# Heavy- and light-chain mutations in an antibody Fv against a phage protein

## Target and site

The target is a phage protein from a bacterial source, and the sequence shown may be one domain of it. The binder is an antibody Fv with one heavy and one light variable domain. All structures and binding outcomes described here are computed predictions, not laboratory measurements. Residues are numbered sequentially along each chain shown.

Target sequence: MLKTFIKRPVKVQAIQFTAENKDAVYSWARTVQSNVYHDRDIEESPILRIPTLEGEMVCLIGDYLIVEPFPTDWRKLYPCKKSIFEQSYDIAESSIQ

Starting Fv, the first reference: VH: QVQLQQSGADLVRPGASVKLSCTASGFSIENSDMHWVKQRPEQGLEWIGRILPRKGKTKYAPKFQDKATLTADTSSNTAYLQLSSLTSEDTAVYYCGRNPPLDSWGQGTTLTVSS VL: DIVMTQSQKLMSTSVGDRVSITCKASQIVSNKVAWYQQKPGQSPKPLIYLASNRFTGVPDRFTGSGSGTDFTLTINNVQSDDLADYFCLQNYNDPYTFGAGTKLELK

Modelled complex:
């Protein structure tokens, strides 16, 4: 008896990591998860390195940094590719955090 | 659990080319940097280079610029090291690693170049 | 290229001792130094990253310190299982470069 269910939507907090806000995002990210660190990619572009449940992930310029809605431990942040984020999320109607 | 599984030992003749593989499980290489390191008993550990699979971009240590080619296939979650124009100096153990600093290492692939 | 120098190639010790292994960079590398343990026939095992942070599962008797150019891996209360080669890595600039290693053995 297989049944079909629809999962309730969950609001998340996220910020896009850009060249313009990179320092502010880095500072904020470390207040949420203290072992986030900054680096540069092969082309010398700024990146963040984020320890996650999937291991350490890169957050490139253009990517979104998402706050886990149901964290199980200290790993509260994960990066999401711009294209995937924009396919998967819409801004909430009120635009209030 | 993160794991990097490398291809098995290989014996090749001088002048040939070889392609070593490193398959990841427990994470997607598209979200990471992938690195390659050469180890010989008397010369220690030498960083060959890295690849950013999401962009397909590579960077090599100058010593390996004309020796090594790094590629990646995100669909099979596998990074590759191709070594060309093999000589006895290429006899070594080769490791793949994930991310800086190199927080996970493969088990190593022994390459022997012999007449 | 940045040269990472481990001046001691071999250190003899006893179980229970405190050992310090040093690594000096030829130029400033901030805190972008990692430490690895390697036993014969095995791949390197990550110990320390960013000069002083332990990787998950590394016993707290392993500590890292230093910044800039001078870095130290300290092993407190050495166990027989700690007898291995130890080497540093700088990941501040490409190419990444490794120290030549320090072998820790029993007296």
């Amino acid at each position: 008896m297989l049944k079909t269910f629809i999962k309730r939507p969950v609001k998340v907090q996220a910020i896009q990591f850009t060249a313009e806000n990179k320092d502010a995002v880095y500072s904020w990210a470390r207040t949420v998860q203290s072992n986030v660190y900054h680096d540069r990619d092969i082309e010398e572009s700024p990146i963040l390195r984020i320890p996650t449940l999937e291991g350490e992930m890169v957050c490139l310029i253009g990517d979104y940094l998402i706050v886990e809605p149901f964290p199980t431990d200290w790993r509260k942040l994960y990066p999401c590719k711009k294209s995937i984020f924009e396919q998967s999320y819409d801004i909430a109607e009120s635009s209030i955090q | 659990q993160v794991q990097l599984q490398q291809s098995g030992a290989d014996l090749v003749r001088p002048g040939a080319s070889v392609k070593l593989s490193c398959t990841a499980s427990g994470f997607s290489i598209e979200n990471s940097d992938m690195h390659w390191v050469k180890q010989r008993p008397e010369q220690g550990l030498e960083w060959i280079g890295r690849i950013l699979p999401r962009k397909g971009k590579t960077k090599y240590a100058p010593k390996f610029q004309d020796k090594a080619t790094l590629t990646a296939d995100t669909s099979s979650n596998t990074a590759y090291l191709q070594l060309s124009s093999l000589t006895s100096e290429d006899t070594a153990v080769y490791y793949c690693g994930r991310n800086p600093p190199l927080d996970s290492w493969g088990q190593g692939t022994t390459l022997t170049v012999s007449s | 290229d940045i040269v990472m120098t481990q001046s001691q190639k071999l250190m003899s010790t006893s179980v229970g001792d405190r050992v310090s292994i040093t690594c000096k960079a030829s130029q400033i590398v901030s805190n972008k130094v990692a430490w690895y343990q390697q036993k014969p026939g095995q791949s390197p095992k990550p110990l320390i990253y960013l000069a002083s942070n332990r990787f998950t599962g590394v016993p707290d008797r392993f500590t890292g310190s230093g910044s800039g150019t001078d870095f130290t891996l300290t092993i407190n209360n050495v166990q027989s299982d700690d007898l291995a080669d130890y080497f540093c890595l700088q990941n501040y600039n490409d190419p990444y470069t490794f120290g030549a290693g320090t072998k820790l053995e029993l007296k």

The site combines strands with the loops that join them, and it is rich in charge. Acidic target residues Asp41, Glu43, Glu56 and Asp63 lie among basic Arg49 and Lys81, with Tyr37, Ile42, Met57 and Leu60 adding less polar surface. In the starting model, heavy Glu30 pairs with target Lys81, heavy Asp33 with target Arg49, heavy Arg54 with target Asp63, and heavy Lys55 with target Asp41 and Glu43. The light chain contributes Lys32, which reaches target His38 and Asp39, and Leu50, which rests against target Tyr37. Each trial below is compared with the reference at that point.

## Trial 1: heavy p.Phe27Leu and heavy p.Arg50Lys

For the binder in complex with the target, the paired mutations p.Phe27Leu (CDR-H1) and p.Arg50Lys (CDR-H2) are predicted to be an affinity-reducing change, so the reference stays. Heavy Phe27 has only marginal contact with target Glu54. Heavy Arg50 lies against target Ile42, with its positive charge near that of target Arg49. The model does not place the double mutant reliably, so its new contacts cannot be read, and the loss cannot be assigned to either mutation.

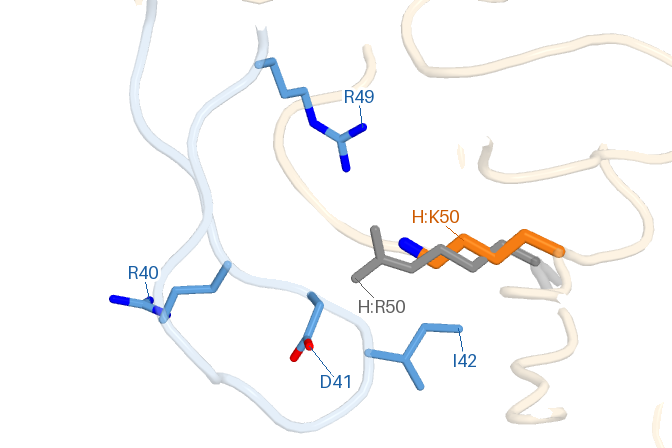
Close-up of heavy p.Arg50Lys near target Arg40, Asp41, Ile42 and Arg49, with the old side chain gray, the new one orange and the target's residues blue. Each close-up shows one of several predicted models, with close polar atoms joined by dashes; the text follows the consensus of the predictions, so the two can differ.

## Trial 2: heavy p.Pro100Gly

Given p.Pro100Gly in CDR-H3, the variant is expected to surpass the reference in binding the target, and it becomes the new reference. Heavy Pro100 makes a backbone hydrogen bond to target Tyr37 and leans on target Arg49. Gly100 instead makes its backbone hydrogen bond to target Glu56, and neighboring heavy Asn99 now rests against Glu56 too. The likely reason is that glycine, having no side chain, lets the loop settle closer to Glu56.

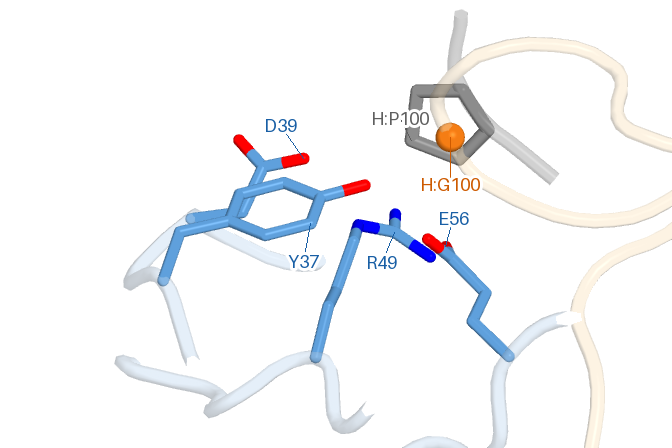
Close-up of heavy p.Pro100Gly near target Tyr37, Asp39, Arg49 and Glu56.

## Trial 3: heavy p.Thr58Ser and heavy p.Asp103Glu

The variant carrying p.Thr58Ser (CDR-H2) and p.Asp103Glu (CDR-H3) is predicted to gain affinity, and both mutations pass into the reference. Residue 58 has a slight contact with target Ile42 before and after. Asp103 and Glu103 both hydrogen-bond to the backbone of target Glu56 despite the nearby matching charge, but Glu103 also packs against Glu56. Heavy Arg98 gains contact with target Gly55. Glutamate's longer side chain may account for the added packing, although the trial does not separate the two mutations.

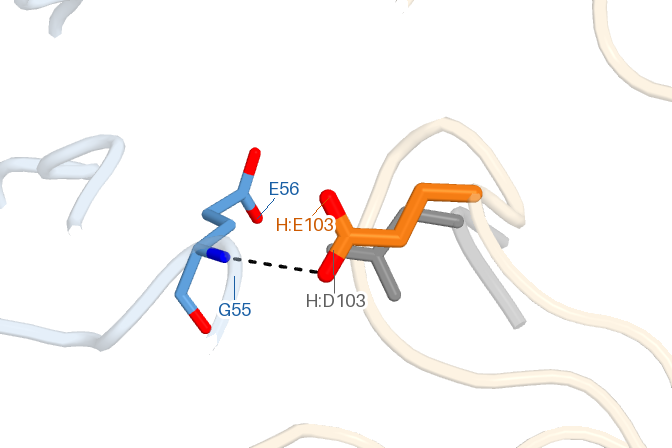
Close-up of heavy p.Asp103Glu near target Gly55 and Glu56.

## Trial 4: heavy p.Arg98Ser and light p.Lys32Arg

Binding-wise, the variant with heavy p.Arg98Ser (CDR-H3) and light p.Lys32Arg (CDR-L1) is predicted to be improved, and it becomes the reference. Heavy Arg98 hydrogen-bonds to the backbone of target Glu54 and touches target Gly55; Ser98 holds neither contact. Light Arg32 keeps what Lys32 had, a hydrogen bond to the His38 backbone and a salt bridge with Asp39 on the target. Heavy Leu52 newly meets target Asp41 and Ile42, which may offset the loss at position 98. Which mutation helps remains open.

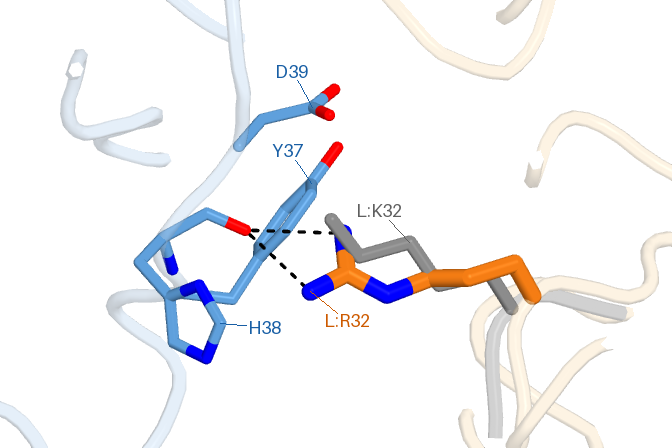
Close-up of light p.Lys32Arg near target Tyr37, His38 and Asp39.

## Trial 5: heavy p.Arg50Phe and heavy p.Gly100Arg

Mutations p.Arg50Phe (CDR-H2) and p.Gly100Arg (CDR-H3), both heavy; predicted affinity flag: strongly down. The reference is kept. Phe50 still packs on target Ile42, and Arg100 retains the backbone hydrogen bond to target Glu56. Around them, however, heavy Leu52 loses target Asp41, heavy Lys57 loses its packing on target Glu43, and heavy Lys59 loses target Ile42. These losses suggest a poorer fit for CDR-H2, but the pair leaves the cause unresolved.

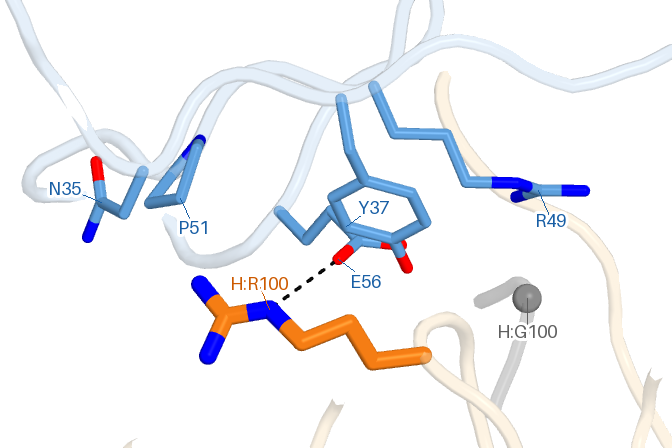
Close-up of heavy p.Gly100Arg near target Asn35, Tyr37, Arg49, Pro51 and Glu56.

## Trial 6: heavy p.Gly100Asp

For the binder in complex with the target, p.Gly100Asp in CDR-H3 is predicted to be an affinity-reducing change, and the reference stands. Gly100 has its backbone hydrogen bond to target Glu56. Asp100 moves that bond to target Tyr37 and forms a salt bridge with target Arg49, but its negative charge also sits near target Asp39. Heavy Glu103 and light Arg32 lose their hydrogen bonds to the backbones of target Glu56 and His38. The new salt bridge probably does not repay these costs.

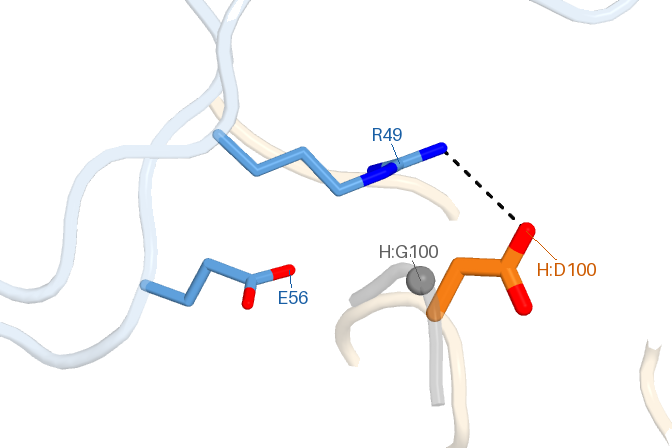
Close-up of heavy p.Gly100Asp near target Arg49 and Glu56.

## Trial 7: heavy p.Arg50Phe

Given p.Arg50Phe in CDR-H2 alone, the variant is expected to fall far short of the reference, which is unchanged. Phe50 keeps the packing on target Ile42 and removes the positive charge near target Arg49. Heavy Lys57 even gains a salt bridge with target Glu43. Against that, heavy Leu52 loses target Asp41 and Ile42, and light Asn93 loses its hydrogen bond to target Arg40. Hydrophobic contact with Ile42 is evidently not enough at this position, though the contacts do not fully explain so large a drop.

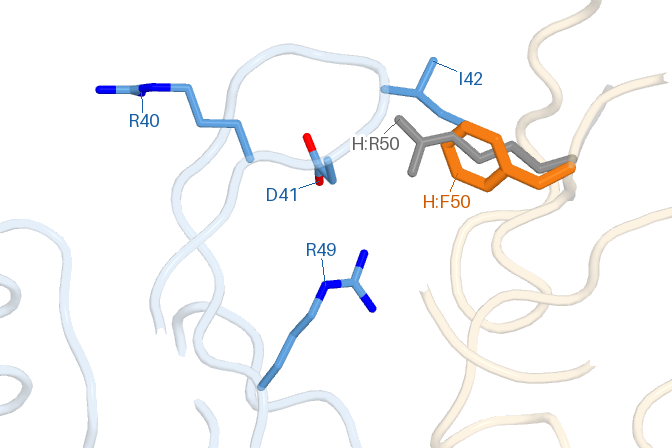
Close-up of heavy p.Arg50Phe near target Arg40, Asp41, Ile42 and Arg49.

## Trial 8: heavy p.Asn31Phe and light p.Arg32Leu

The variant with heavy p.Asn31Phe (CDR-H1) and light p.Arg32Leu (CDR-L1) is predicted to lose affinity, so neither mutation is carried forward. Phe31 keeps the backbone hydrogen bond to target Val58 and widens the packing from target Met57 to Pro79 and Lys81. Leu32 exchanges the polar contacts with target His38 and Asp39 for packing on target Tyr37. Uncharged leucine cannot form the salt bridge with Asp39, a plausible part of the loss, but the effects are not isolated.

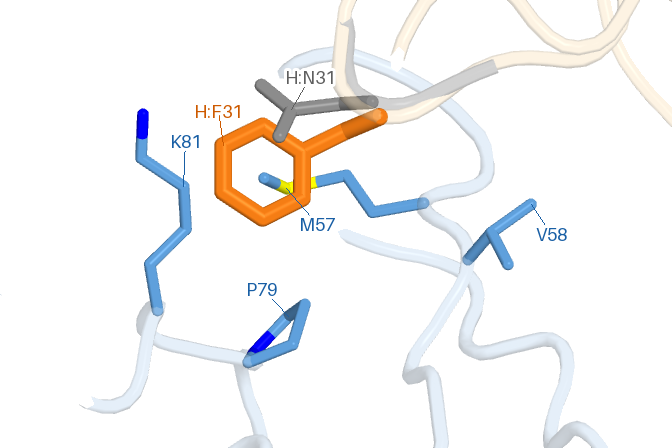
Close-up of heavy p.Asn31Phe near target Met57, Val58, Pro79 and Lys81.

## Trial 9: light p.Tyr49Ser

Binding-wise, the p.Tyr49Ser variant, altered in the light-chain framework, is predicted to be essentially unchanged, and the reference is retained. Tyr49 packs on target Tyr37, while the smaller Ser49 makes no lasting contact with the target. Heavy Glu103 also loses its hydrogen bond to the Glu56 backbone, and light Arg32 its salt bridge with target Asp39. The contacts alone would suggest a cost, and they do not explain why none is predicted.

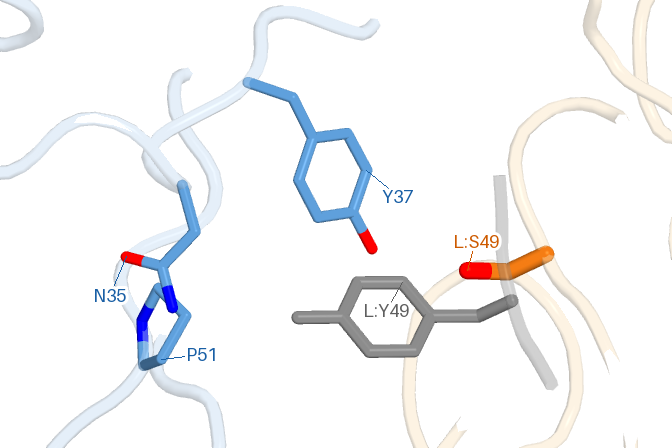
Close-up of light p.Tyr49Ser near target Asn35, Tyr37 and Pro51.

## Trial 10: heavy p.Arg50Thr and light p.Arg32Lys

Mutations heavy p.Arg50Thr (CDR-H2) and light p.Arg32Lys (CDR-L1); predicted affinity flag: down. The reference remains in place. Thr50 is shorter than arginine and has only slight contact with target Ile42. Lys32 preserves the salt bridge with target Asp39 but not the hydrogen bond to the His38 backbone, and light Asn93 lets go of target Arg40. The smaller, uncharged residue at heavy position 50 may contribute, but the two mutations cannot be told apart.

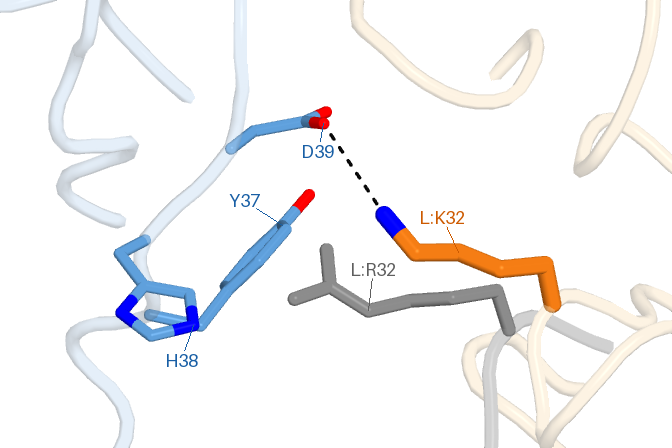
Close-up of light p.Arg32Lys near target Tyr37, His38 and Asp39.

## Trial 11: light p.Tyr92Asn

For the binder in complex with the target, p.Tyr92Asn in CDR-L3 is predicted to be a nearly affinity-neutral change, and the reference is not replaced. Both Tyr92 and Asn92 make a backbone hydrogen bond to target Arg40. Since the backbone supplies this contact, the side chain probably matters little. Hydrogen bonds from heavy Glu103 to the Glu56 backbone and from light Asn93 to target Arg40 disappear without a clear predicted penalty.

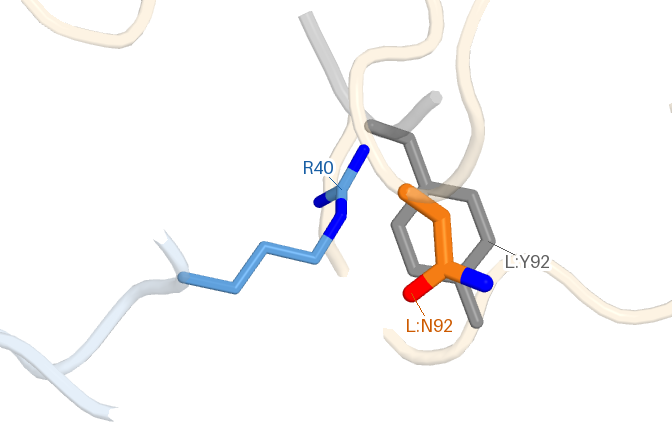
Close-up of light p.Tyr92Asn near target Arg40.

## Trial 12: heavy p.Gly100Pro and light p.Leu50Met

Given heavy p.Gly100Pro (CDR-H3) and light p.Leu50Met (CDR-L2), the variant is expected to fall short of the reference, which therefore stays. Pro100 loses the backbone hydrogen bond to target Glu56 and only grazes Tyr37 and Glu56. Met50 gives up the packing that Leu50 has on target Tyr37, and heavy Leu52 loses target Asp41. Contacts weaken at both mutated positions, so the predicted loss may come from either or both.

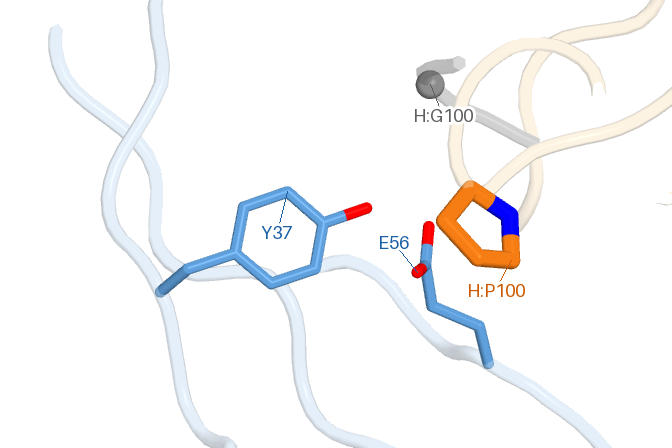
Close-up of heavy p.Gly100Pro near target Tyr37 and Glu56, with the old binder laid onto the new pose.

## Trial 13: heavy p.Arg50Tyr and light p.Arg32His

The variant with heavy p.Arg50Tyr (CDR-H2) and light p.Arg32His (CDR-L1) is predicted to lose a great deal of affinity, and the reference holds. Tyr50 still packs on target Ile42, but heavy Lys57 and Lys59 lose their packing on target Glu43 and Ile42. His32 keeps no stable contact with the target, and light Asn93 loses Arg40. An aromatic ring at heavy position 50 again keeps Ile42 without preserving the neighboring contacts, though His32 may share the blame.

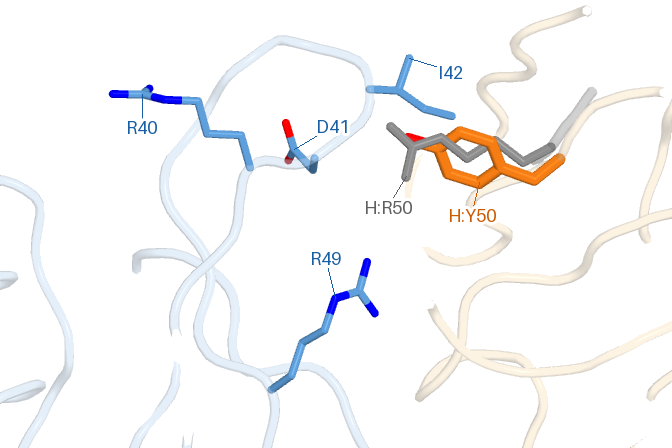
Close-up of heavy p.Arg50Tyr near target Arg40, Asp41, Ile42 and Arg49.

## Trial 14: heavy p.Ile51Leu and light p.Asn93Asp

Binding-wise, the variant with heavy p.Ile51Leu (CDR-H2) and light p.Asn93Asp (CDR-L3) is predicted to be about level with the reference, which is kept. Residue 51 touches target Ile42 lightly in either form. Asp93 replaces the hydrogen bond of Asn93 to target Arg40 with a salt bridge, as its negative charge allows. Heavy Glu103 loses its hydrogen bond to the Glu56 backbone, which may cancel any benefit.

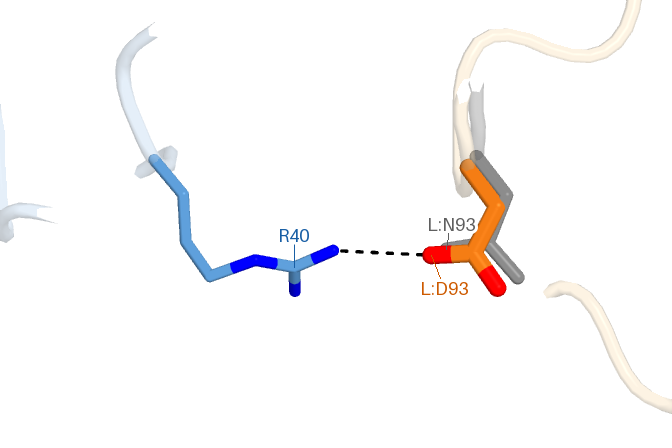
Close-up of light p.Asn93Asp near target Arg40.

## Trial 15: heavy p.Asn99Arg and light p.Arg32His

Mutations heavy p.Asn99Arg (CDR-H3) and light p.Arg32His (CDR-L1); predicted affinity flag: strongly down. The reference does not change. Asn99 packs on target Glu56; Arg99 does so too, and adds packing on Gly55 and a hydrogen bond to the Glu54 backbone. His32 retains only faint contact with target His38 and Asp39, and heavy Leu52 loses Ile42. The losses around light position 32 may outweigh the gains at heavy position 99, but the pair does not settle it.

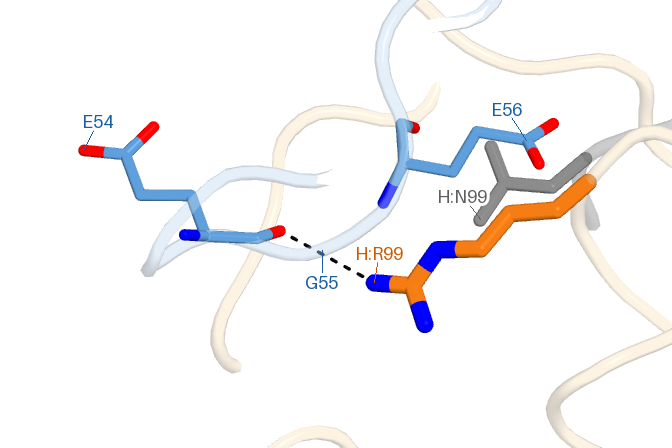
Close-up of heavy p.Asn99Arg near target Glu54, Gly55 and Glu56.

## Trial 16: heavy p.Ser98Arg and heavy p.Asn99Gly

The variant with p.Ser98Arg and p.Asn99Gly, adjacent in CDR-H3, is predicted to gain affinity and becomes the reference. Ser98 has no durable target contact, whereas Arg98 hydrogen-bonds to the backbones of target Glu54 and Glu56 and packs on Gly55. Gly99 makes only light contact with target Arg49 and Glu56. Heavy Ser32 gains a hydrogen bond to the Glu56 backbone, and heavy Glu103 packs on Gly55 and Glu56. Light Arg32 loses its salt bridge with Asp39. Arginine's long, polar side chain plausibly helps here, with small Gly99 beside it, but the credit is shared.

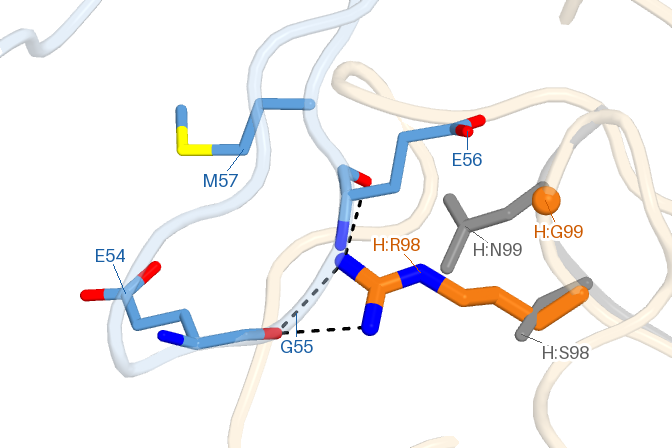
Close-up of heavy p.Ser98Arg and p.Asn99Gly near target Glu54, Gly55, Glu56 and Met57.

## Final design

The variant from Trial 16 is the overall best, and it is predicted to bind far better than the starting Fv. It differs from the start by heavy p.Thr58Ser, p.Asn99Gly, p.Pro100Gly and p.Asp103Glu, and by light p.Lys32Arg. Heavy Arg98 is the starting residue, restored.

Final Fv: VH: QVQLQQSGADLVRPGASVKLSCTASGFSIENSDMHWVKQRPEQGLEWIGRILPRKGKSKYAPKFQDKATLTADTSSNTAYLQLSSLTSEDTAVYYCGRGGPLESWGQGTTLTVSS VL: DIVMTQSQKLMSTSVGDRVSITCKASQIVSNRVAWYQQKPGQSPKPLIYLASNRFTGVPDRFTGSGSGTDFTLTINNVQSDDLADYFCLQNYNDPYTFGAGTKLELK

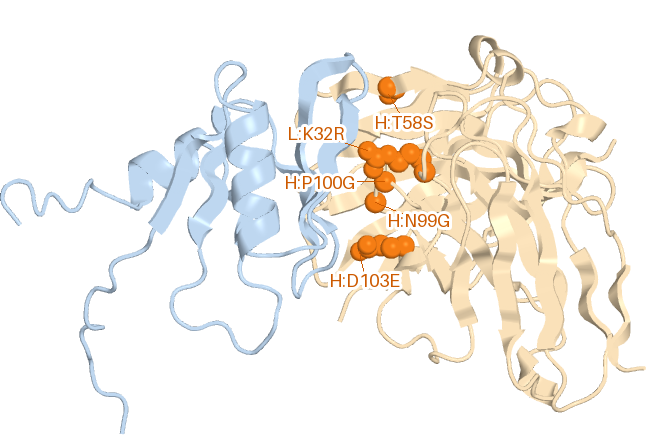
The whole final complex, with the target pale blue, the binder pale orange and the side chains that differ from the start as orange spheres.

## What this target wants from a binder

The predictions favor a heavy chain that matches the target's charges. Heavy Glu30 and Asp33 face target Lys81 and Arg49, while Arg54, Lys55 and Lys59 face acidic Asp63, Asp41, Glu43 and Glu44. These heavy residues are never mutated, so their importance is inferred from contacts alone.

Heavy position 50 favors arginine. Phenylalanine alone is predicted to be far worse, and lysine, threonine and tyrosine all appear in weaker pairs. Packing on target Ile42 is not sufficient there, and the contacts leave arginine's advantage partly unexplained.

In CDR-H3, position 100 favors glycine: it surpasses proline and aspartate in single-mutation comparisons, and arginine and proline also appear in losing pairs. A salt bridge with target Arg49 does not rescue aspartate. Next to it, Arg98 with Gly99 is the favored combination, and Glu103 adds contact with target Gly55 and Glu56, though these mutations are tested only in pairs.

On the light chain, position 32 appears to suit a long, basic side chain near target His38 and Asp39. Leucine and histidine occur only in losing pairs, so this remains tentative, and the final model lacks the Asp39 salt bridge. Leu50 offers useful packing on target Tyr37, while Tyr49 and Tyr92 tolerate the single substitutions tried.

The predictions advise against replacing heavy Arg50, adding a side chain at heavy position 100, or judging a mutation by its new contacts alone.